Rounds of Edits to a Nanobody Against an Archaeal Radical SAM Protein

The target is a radical SAM protein from Archaea, shown here as what may be a single domain. Enzymes of this family typically use an iron-sulfur cluster and S-adenosylmethionine to start radical chemistry. The binder is a nanobody, a single antibody domain that contacts its target mainly through three loops, CDR1, CDR2 and CDR3. Everything below, structures and binding effects alike, was computed, and nothing was measured.

Target sequence: MGEGREPPLLVVSTLVVPHYVDEHEIFNIANYIAEINPETPYVLLAFAPQHLMHDVPTTSRRQMEKVYKAAQEAGLKNIYIGNPWLLR

Starting binder sequence: QVQLVESGGGLVQAGGSLRLSCAVSGRTSSIYIMGWFRQAPGKEREFVATISWKRGLTLYADSVKGRFTISRDTAKNMVFLQMNSLKIEDTALYYCAVSTVPYSGGVNSPPTYNYWGQGTQVTVSS

Structure prediction before any mutation:
């Protein structure tokens, strides 16, 4: 098995929680991922609060556009949007 | 262990240009990102621009996008801020900052950066 020292296929995801995660956080995270491998798949997940009316809204389409662009500007090549049906 | 020295500030008329420089010395091998911040009297420190050290990729505050350009010279361990089309509201003390720690927070957040210069004054007159 001597070849098992390489890490498994890495896919990274971030839950885009409004007020807590924005383009500035995503740029920093994406830059670190890109320094390791710019081909690493990165999934930006839309957030919605479950069951209760909390003070945190669902991820907006505009917020997702900003974080998507930030990941692109940090040099990632494979960026995907998760839970796109939640975006408004 | 890292020291930052800004230069290039001064008095300039609105619509004019200035170029700020930041020289980094000490343990420069650990530089991860660099940024420029500014603080006007009575206001909070405001993010201006950031650049990733190894990849040279940039992000700007909306208020300066299209007018300011951040760049770096990795051989000389310098970062620059070219400021064009200056406005009176750009008047501030400008700080250079470095993070040597990946993932420490948003690039617009001062705590993300663990080393700071003393600042260079930019004053824009009408």
């Amino acid at each position: 098995m001597g070849e098992g020292r390489e890490p498994p296929l890495l896919v990274v995801s971030t839950l885009v929680v409004p007020h807590y995660v924005d383009e500035h956080e995503i740029f920093n995270i994406a830059n670190y991922i890109a320094e390791i491998n710019p081909e690493t798949p990165y999934v930006l997940l839309a957030f919605a609060p479950q069951h209760l009316m909390h003070d945190v809204p669902t991820t907006s389409r505009r917020q997702m556009e900003k974080v998507y662009k930030a990941a692109q500007e940090a040099g990632l090549k494979n960026i995907y949007i998760g839970n796109p049906w939640l975006l408004r | 262990q890292v020291q930052l020295v800004e230069s290039g500030g001064g008095l300039v008329q609105a619509g004019g240009s200035l170029r700020l420089s930041c020289a980094v010395s000490g343990r420069t091998s650990s530089i991860y990102i660099m940024g420029w911040f500014r603080q006007a009297p009575g206001k909070e420190r405001e993010f201006v621009a950031t650049i990733s050290w190894k990849r040279g990729l940039t992000l700007y505050a909306d208020s300066v996008k299209g007018r300011f350009t951040i760049s770096r010279d990795t051989a000389k361990n310098m970062v620059f801020l070219q400021m064009n089309s200056l406005k009176i509201e750009d008047t501030a003390l400008y700080y250079c900052a470095v993070s040597t720690v990946p993932y420490s927070g948003g690039v617009n957040s001062p705590p993300t950066y663990n080393y700071w210069g003393q600042g260079t004054q930019v004053t824009v007159s009408s």

Residues are numbered sequentially along each chain as shown, not by an antibody scheme.

The site lies mostly on target helices, from Glu23 to Glu35 and around Glu73 and Ala74, with Asp22, Pro38 and Gly75 in nearby loops. It mixes acidic residues, the polar Asn28 and Asn31, and the greasier surfaces of Phe27, Ile29 and Tyr32. In the starting model, the binder's CDR1 reached the target's Asn28 and Asn31 through Tyr32. CDR2 lay across Phe27, Glu35, Glu73 and Ala74. CDR3 covered His24, Asn28, Ile29 and Tyr32, and its Val107 paired backbone to backbone with the target's His24. Each round below edited the best design so far, the incumbent, and a new design took its place only if it was predicted to bind better.

1. The first round put tryptophan in place of the binder's Ser104, a small CDR3 residue that only brushed the target's Asn28. When it came to this edit, predicted binding to the target got worse, and the starting design stayed the incumbent. The model showed Trp104 lying against the target's Ile29 and Tyr32, while the neighboring Tyr103 gained a backbone hydrogen bond to Asn28. Those added contacts do not explain the loss; perhaps so bulky a side chain fitted poorly here.

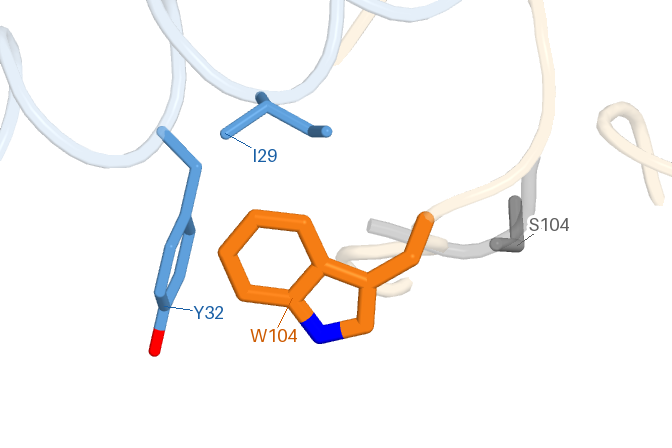
Tryptophan in place of Ser104, with the old side chain in gray, the new one in orange, and the target's Ile29 and Tyr32 in blue. Only one of the repeated predictions is pictured each time, with dashes for its possible hydrogen bonds; the text goes by what most predictions agree on, which may be fewer bonds.

2. This round combined tyrosine in place of Lys54, methionine in place of Leu59 and leucine in place of Val107. In the incumbent, Lys54 lay along the target's Glu35, Leu59 covered His24 and Phe27, and Val107 held its backbone pairing with His24 while touching Phe27 and Asn28. Introduced together, the edits produced a large predicted loss in binding, and the incumbent stood. The model gave no dependable placement, so new contacts cannot be described. One possible factor is that tyrosine gave up the positive charge beside Glu35.

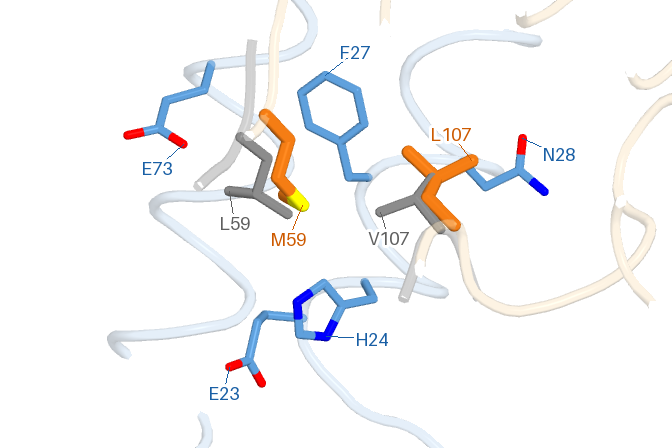
Methionine in place of Leu59 and leucine in place of Val107, near the target's Glu23, His24, Phe27, Asn28 and Glu73.

3. Here lysine replaced Arg55, tryptophan replaced Leu57 and phenylalanine replaced Gly105. Arg55 had rested on the target's Ala34 and Glu35, Leu57 on Glu73 and Ala74, and Gly105 had made a backbone hydrogen bond to Asn28. For predicted binding to the target, the combination was strongly harmful, and the incumbent was kept. No reliable pose emerged. Lysine preserved the positive charge at position 55, so lost charge cannot be the cause; the large side chain placed at Gly105 may have been hard to fit.

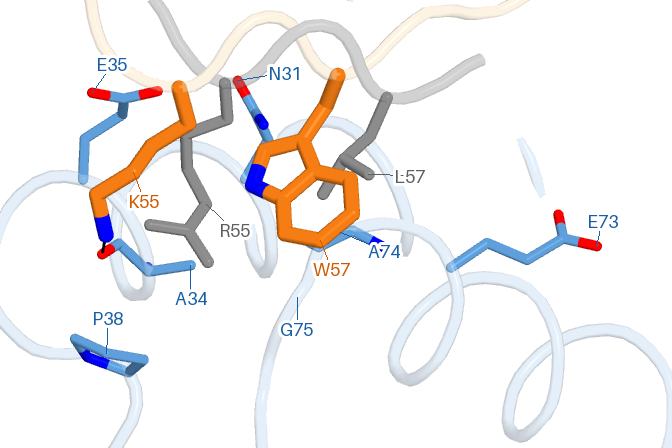
Lysine in place of Arg55 and tryptophan in place of Leu57, near the target's Asn31, Ala34, Glu35, Pro38, Glu73, Ala74 and Gly75.

4. The next edits were tyrosine in place of Leu57, lysine in place of Leu59 and leucine in place of Asn108. Leu57 touched the target's Glu73 and Ala74, Leu59 touched His24 and Phe27, and Asn108 both hydrogen-bonded to His24 and lay against it. With these edits, binding was predicted to get worse, so the incumbent remained. The binder settled in a different pose: Tyr57 spread over Glu23, His24, Phe27, Ala70 and Glu73, but Lys59 only grazed Asn28 and Leu108 had no lasting contact. A charged lysine was probably a weak substitute for leucine beside Phe27.

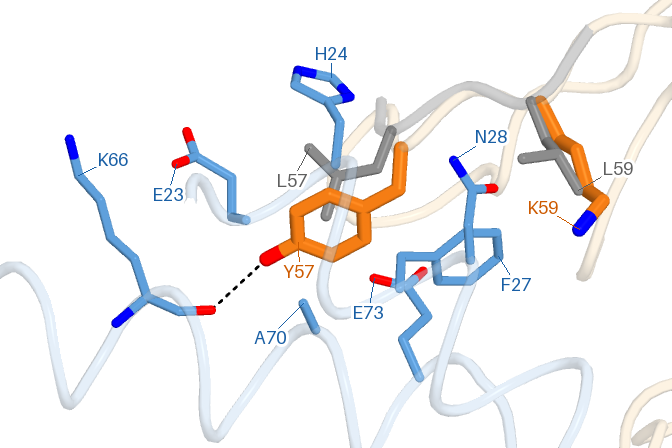
Tyrosine in place of Leu57 and lysine in place of Leu59, near the target's Glu23, His24, Phe27, Asn28, Lys66, Ala70 and Glu73.

5. Isoleucine replaced both Ser52 and Leu59, and asparagine replaced Tyr103. Ser52 hydrogen-bonded to the target's Asn31, Leu59 covered His24 and Phe27, and Tyr103 sat against Ile29 and Tyr32. Introduced into the incumbent, the set produced a large predicted loss, and none of it was carried forward. The new interface could not be modelled with confidence. Isoleucine's side chain cannot form a hydrogen bond as Ser52 did with Asn31, which may have contributed.

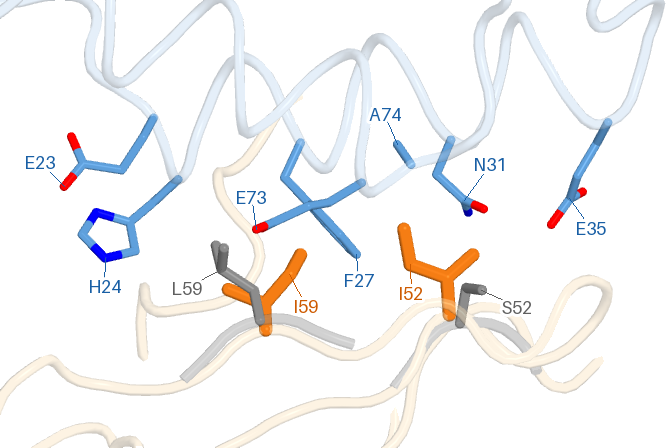
Isoleucine in place of Ser52 and of Leu59, near the target's Glu23, His24, Phe27, Asn31, Glu35, Glu73 and Ala74.

6. This time aspartate replaced Leu59 and Gly105, and proline replaced Val107. These positions had supplied the greasy contact with the target's His24 and Phe27, the backbone hydrogen bond to Asn28, and the backbone pairing with His24. For predicted binding, the trio was harmful, and the incumbent held its place. The binder moved to a different pose. Asp59 formed a salt bridge with the target's Arg88, Asp105 a backbone hydrogen bond to Tyr68, and Pro107 a backbone hydrogen bond to Arg61 plus contacts with Met64, Glu65, Tyr68 and Ile81. An acidic residue suits Phe27 poorly, which may have favored the move.

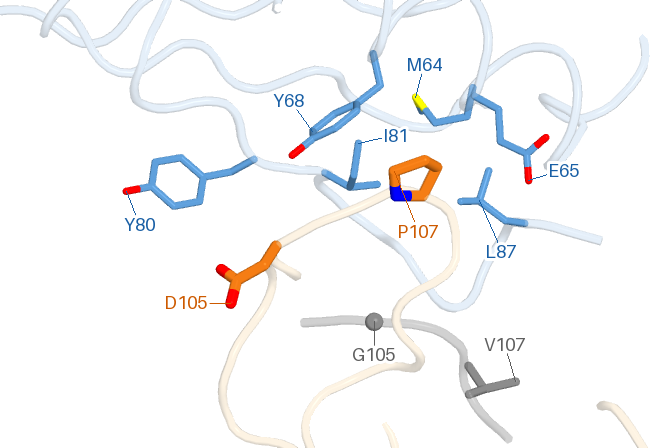
Aspartate in place of Gly105 and proline in place of Val107, near the target's Met64, Glu65, Tyr68, Tyr80, Ile81 and Leu87.

7. Leucine replaced Ile33, proline replaced Tyr103 and valine replaced Gly106. Ile33 had barely met the target's Asn28 and Asn31, Tyr103 lay on Ile29 and Tyr32, and Gly106 skimmed His24 and Glu25. With all three in place, predicted binding got much worse, and the incumbent was unchanged. The resulting pose was too uncertain to read. Proline has no aromatic ring to cover Ile29 and Tyr32, a plausible part of the loss.

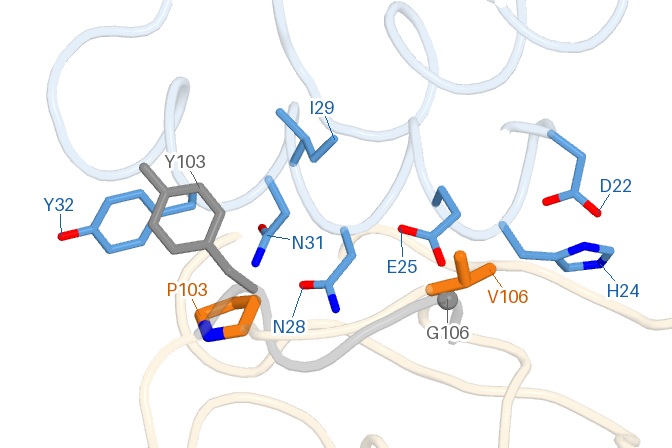
Proline in place of Tyr103 and valine in place of Gly106, near the target's Asp22, His24, Glu25, Asn28, Ile29, Asn31 and Tyr32.

8. The edits were tryptophan in place of Arg55, phenylalanine in place of Pro102 and serine in place of Val107. Arg55 rested on the target's Ala34 and Glu35, Pro102 touched Tyr32, and Val107 spanned His24, Phe27 and Asn28. Together they produced a large predicted loss in binding, and the incumbent stayed. The model could not place the altered loops firmly. Tryptophan lacks arginine's positive charge, which had suited the neighborhood of Glu35, but the three effects cannot be separated.

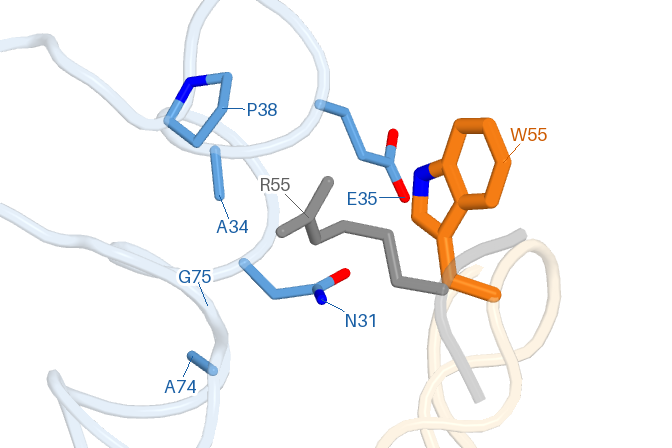
Tryptophan in place of Arg55, near the target's Asn31, Ala34, Glu35, Pro38, Ala74 and Gly75.

9. Three CDR2 residues changed: aspartate replaced Ser52, phenylalanine replaced Arg55 and isoleucine replaced Leu57. The originals had, in turn, hydrogen-bonded to the target's Asn31, lain on Ala34 and Glu35, and lain on Glu73 and Ala74. For predicted binding, this set was strongly harmful, and the incumbent was retained. No trustworthy contacts could be assigned. Adding a negative charge and removing a positive one, close to Glu35, probably worked against binding.

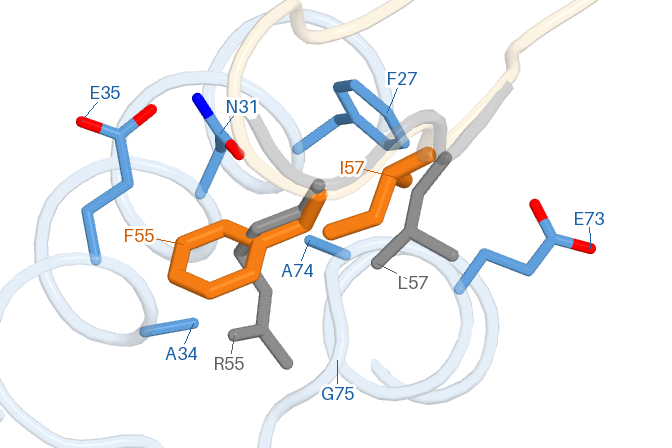
Phenylalanine in place of Arg55 and isoleucine in place of Leu57, near the target's Phe27, Asn31, Ala34, Glu35, Glu73, Ala74 and Gly75.

10. Lysine replaced Ile33, arginine replaced Thr58 and tryptophan replaced Tyr103. Ile33 and Thr58 made only marginal contact, with the target's Asn28 and Asn31 and with Phe27 and Glu73 respectively; Tyr103 covered Ile29 and Tyr32. In this combination, binding was predicted to become much worse, and the incumbent persisted. Its pose remained unresolved. Tryptophan kept an aromatic ring at position 103 and the two other edits added positive charge near an acidic site, so neither feature was enough to secure binding.

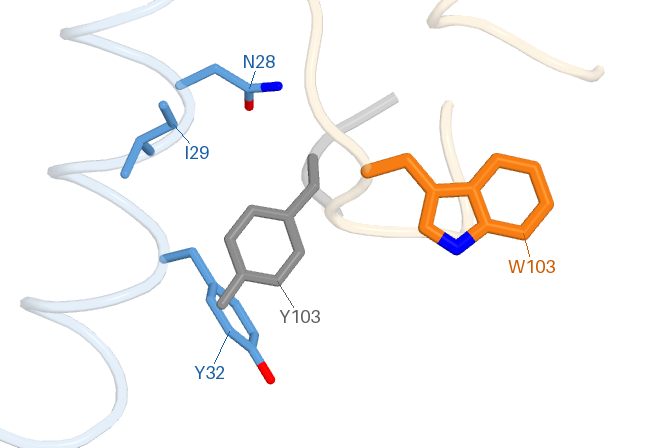
Tryptophan in place of Tyr103, near the target's Asn28, Ile29 and Tyr32.

11. Arginine replaced Lys54 and Gly106, and glycine replaced Ser104. Lys54 lay along the target's Glu35, Gly106 skimmed His24 and Glu25, and Ser104 brushed Asn28. Introduced into the incumbent, these edits produced a predicted loss, so it was left as it was. Arg54 and Gly104 kept the old contacts. Arg106 gained salt bridges with Asp22 and Glu25, a hydrogen bond to the backbone of Tyr20, and contact with His24. The contacts do not explain the result, a reminder that more interactions need not mean stronger predicted binding.

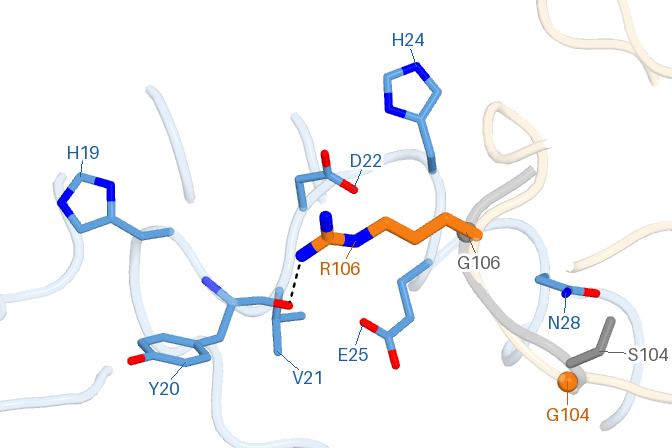
Glycine in place of Ser104 and arginine in place of Gly106, near the target's His19, Tyr20, Val21, Asp22, His24, Glu25 and Asn28.

12. Alanine replaced Thr50, while isoleucine replaced Ser52 and Val107. Thr50 touched the target's Phe27, Ser52 hydrogen-bonded to Asn31, and Val107 paired with His24 and lay on Phe27 and Asn28. For predicted binding, the combination was strongly harmful, and the incumbent survived. The model offered no settled pose. Isoleucine at position 52 again removed the side chain's means of hydrogen bonding to Asn31, though its share of the loss is unknown.

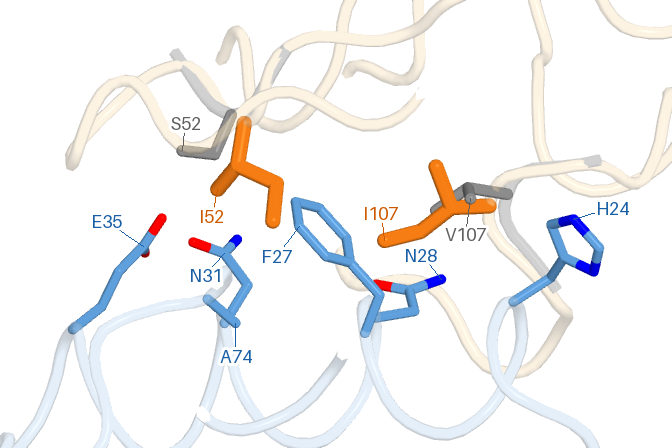
Isoleucine in place of Ser52 and of Val107, near the target's His24, Phe27, Asn28, Asn31, Glu35 and Ala74.

13. A single edit put tyrosine in place of Val107, the residue paired with the target's His24 and resting on His24, Phe27 and Asn28. Predicted binding stayed about where it was, and the incumbent was kept. The pose shifted. Tyr107 still covered His24 and Phe27 but lost the backbone pairing; Leu57 gained Phe27, while Phe47 let go of His24 and Thr50 of Phe27. Tyrosine's aromatic surface may have offset what was lost.

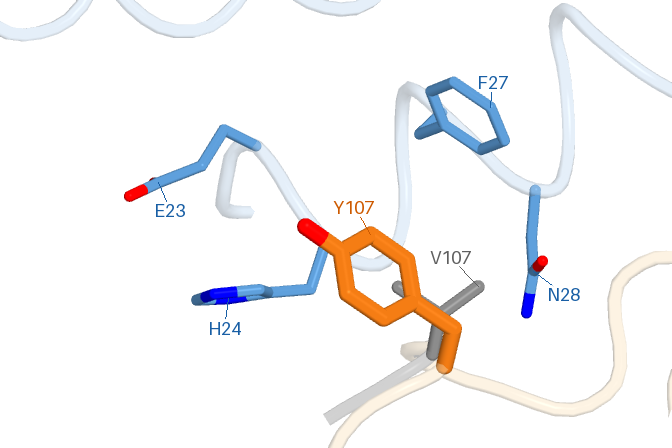
Tyrosine in place of Val107, near the target's Glu23, His24, Phe27 and Asn28.

14. Histidine replaced Leu57, serine replaced Leu59 and phenylalanine replaced Gly105. Leu57 lay on the target's Glu73 and Ala74, Leu59 on His24 and Phe27, and Gly105 made its backbone hydrogen bond to Asn28. Together the edits produced a large predicted loss, and the incumbent went on unaltered. Again, no pose could be trusted. Serine is small and polar, so it probably could not replace leucine's greasy cover over Phe27.

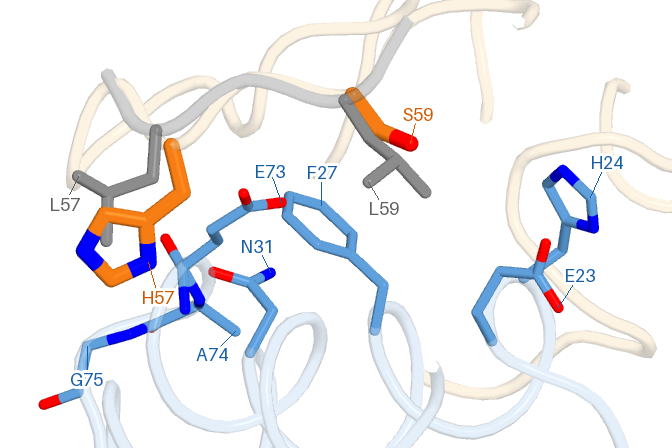
Histidine in place of Leu57 and serine in place of Leu59, near the target's Glu23, His24, Phe27, Asn31, Glu73, Ala74 and Gly75.

15. Threonine was placed alone at Val107, which still had its backbone pairing with the target's His24 and its contacts with His24, Phe27 and Asn28. For predicted binding, this edit was beneficial, and the threonine design became the new incumbent. Oddly, Thr107 kept no steady contact with the target in this model, so the contacts do not explain the gain.

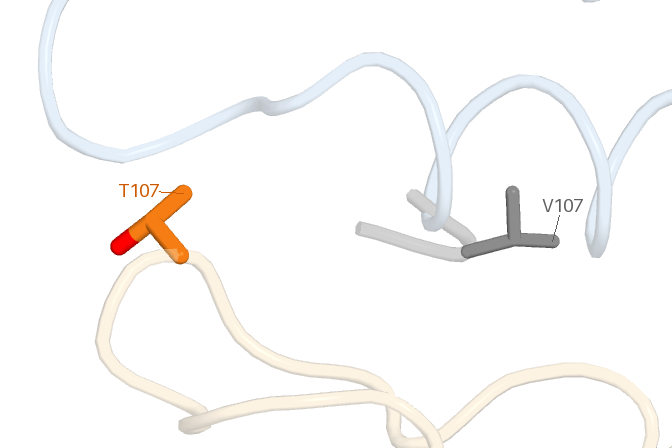
Threonine in place of Val107, with no target residue close enough to be drawn.

16. Working from the Thr107 design, this round put serine in place of Tyr32, glycine in place of Leu57 and threonine in place of Val101. The binder's Tyr32 hydrogen-bonded to the target's Asn31 and to the backbone of Asn28 and Tyr32, and also lay on Tyr32. Leu57 touched Ala74, and Val101 made no steady contact. With the three edits, predicted binding got better, and all were carried forward. Ser32 hydrogen-bonded to Asn31 and Glu35, Gly57 and Thr101 sat at the margins, Ser52 regained its bond to Asn31, and Leu59 returned to His24. Serine is small yet polar, which may suit this spot, but the gain belongs to the set.

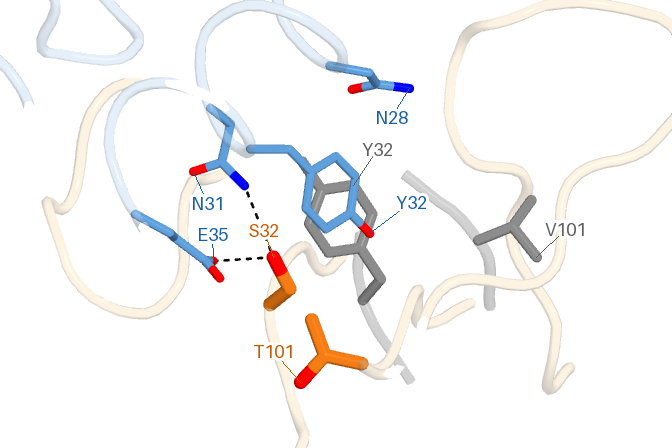
Serine in place of Tyr32 and threonine in place of Val101, near the target's Asn28, Asn31, Tyr32 and Glu35.

17. Proline replaced the new Ser32, asparagine replaced Ser52 and leucine replaced Arg55. Ser32 hydrogen-bonded to the target's Asn31 and Glu35, Ser52 to Asn31, and Arg55 to the backbone of Ala34. Introduced into the incumbent, the set produced a large predicted loss and was dropped. The pose could not be pinned down. Neither proline nor leucine has a side chain able to form hydrogen bonds, a likely handicap at positions 32 and 55.

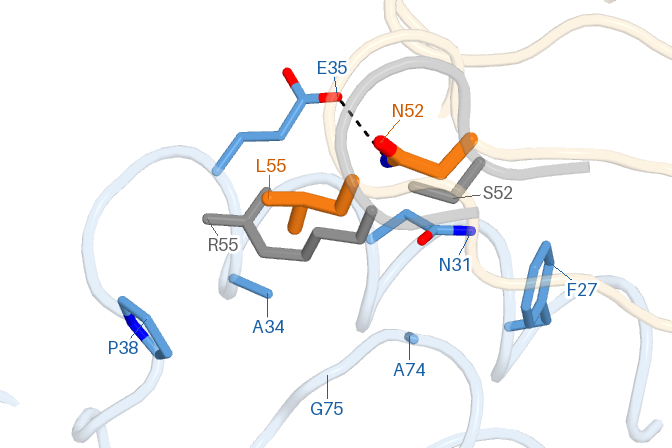
Asparagine in place of Ser52 and leucine in place of Arg55, near the target's Phe27, Asn31, Ala34, Glu35, Pro38, Ala74 and Gly75.

18. Phenylalanine replaced Pro102, serine replaced Pro111 and isoleucine replaced Thr112. In the incumbent only Pro111 made steady contact, with the target's Asn28 and Tyr32. For predicted binding, the combination was beneficial, and all three edits joined the incumbent. The pose shifted: Phe102 now covered Asn28, Ile29 and Tyr32, Ser111 let go, and Ile112 barely reached Asn28. Ser52 gained Phe27, and Arg55 gained Ala74 and Gly75. Phenylalanine's aromatic surface plausibly helped, though the same residue had been part of a losing set in round 8.

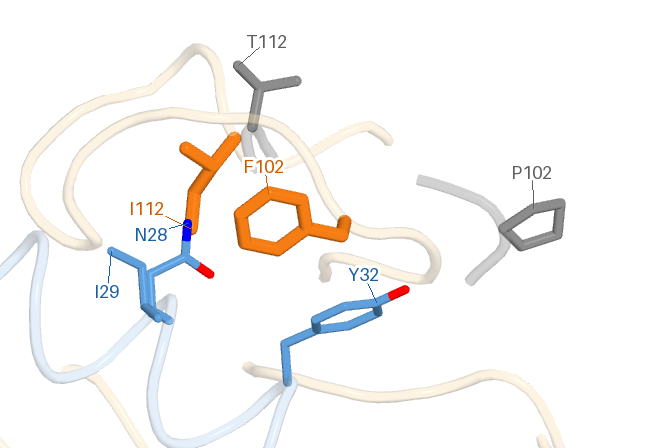
Phenylalanine in place of Pro102 and isoleucine in place of Thr112, near the target's Asn28, Ile29 and Tyr32.

19. Glutamate replaced Arg55, and histidine replaced Thr58 and Gly106. Arg55 hydrogen-bonded to the backbone of the target's Ala34 and lay on Ala74 and Gly75, Thr58 made a backbone hydrogen bond to Glu73, and Gly106 skimmed His24 and Glu25. With these edits, binding was predicted to get much worse, and the incumbent stood. No firm pose resulted. Reversing the charge at position 55, on an acidic surface, probably hurt.

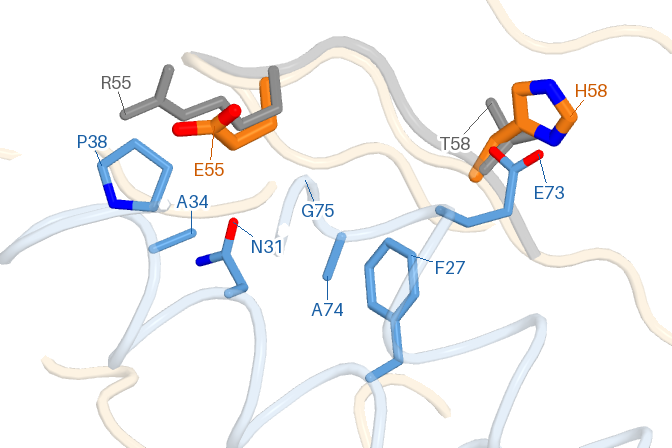
Glutamate in place of Arg55 and histidine in place of Thr58, near the target's Phe27, Asn31, Ala34, Pro38, Glu73, Ala74 and Gly75.

The best design overall was therefore the one from round 18, predicted to bind far better than the start. It carries Ser32, Gly57, Thr101, Phe102, Thr107, Ser111 and Ile112.

Final binder sequence: QVQLVESGGGLVQAGGSLRLSCAVSGRTSSISIMGWFRQAPGKEREFVATISWKRGGTLYADSVKGRFTISRDTAKNMVFLQMNSLKIEDTALYYCAVSTTFYSGGTNSPSIYNYWGQGTQVTVSS

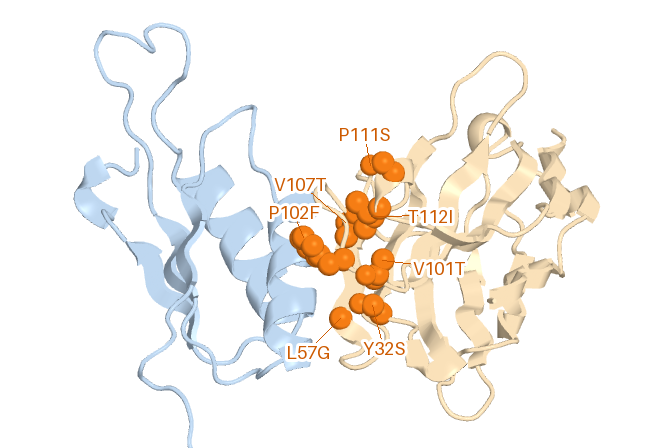
The whole final complex, with the target in pale blue, the binder in pale orange, and the side chains that differ from the start as orange spheres.

What this target wants from a binder, as far as the predictions favor anything, begins with CDR3. Thr107 has the clearest support, because it was tested alone. In the final model it pairs backbone to backbone with the target's His24, adds another hydrogen bond to it, and rests on Phe27 and Asn28. Tyrosine there was neutral; leucine, isoleucine, serine and proline appeared only in losing sets. An aromatic at position 102 can cover Asn28, Ile29 and Tyr32, though its record was mixed. Gly105 is best left alone, since phenylalanine and aspartate both came with losses, and its backbone bonds to Asn28. Position 104 did not welcome tryptophan, even with added contacts.

In CDR1 and CDR2, the predictions favor small, polar serines at 32 and 52, which hydrogen-bond to the target's Asn31. They also favor leucine at 59, over His24 and Phe27, and arginine at 55, which bonds to the backbone of Ala34 and touches Ala74 and Gly75. Every replacement tried at 52, 55 and 59 lost, but always alongside other edits, so these are cautions rather than proofs. Position 57 seems to need little bulk: glycine was part of a gain, while tryptophan, tyrosine, isoleucine and histidine were all in losing sets.

The things to avoid are acidic residues facing this largely acidic surface, charged or small polar residues in place of Leu59, and bulk at the CDR3 glycines. Extra salt bridges are no safe shortcut either, since the set containing Arg106 gained two and was still predicted to bind less well.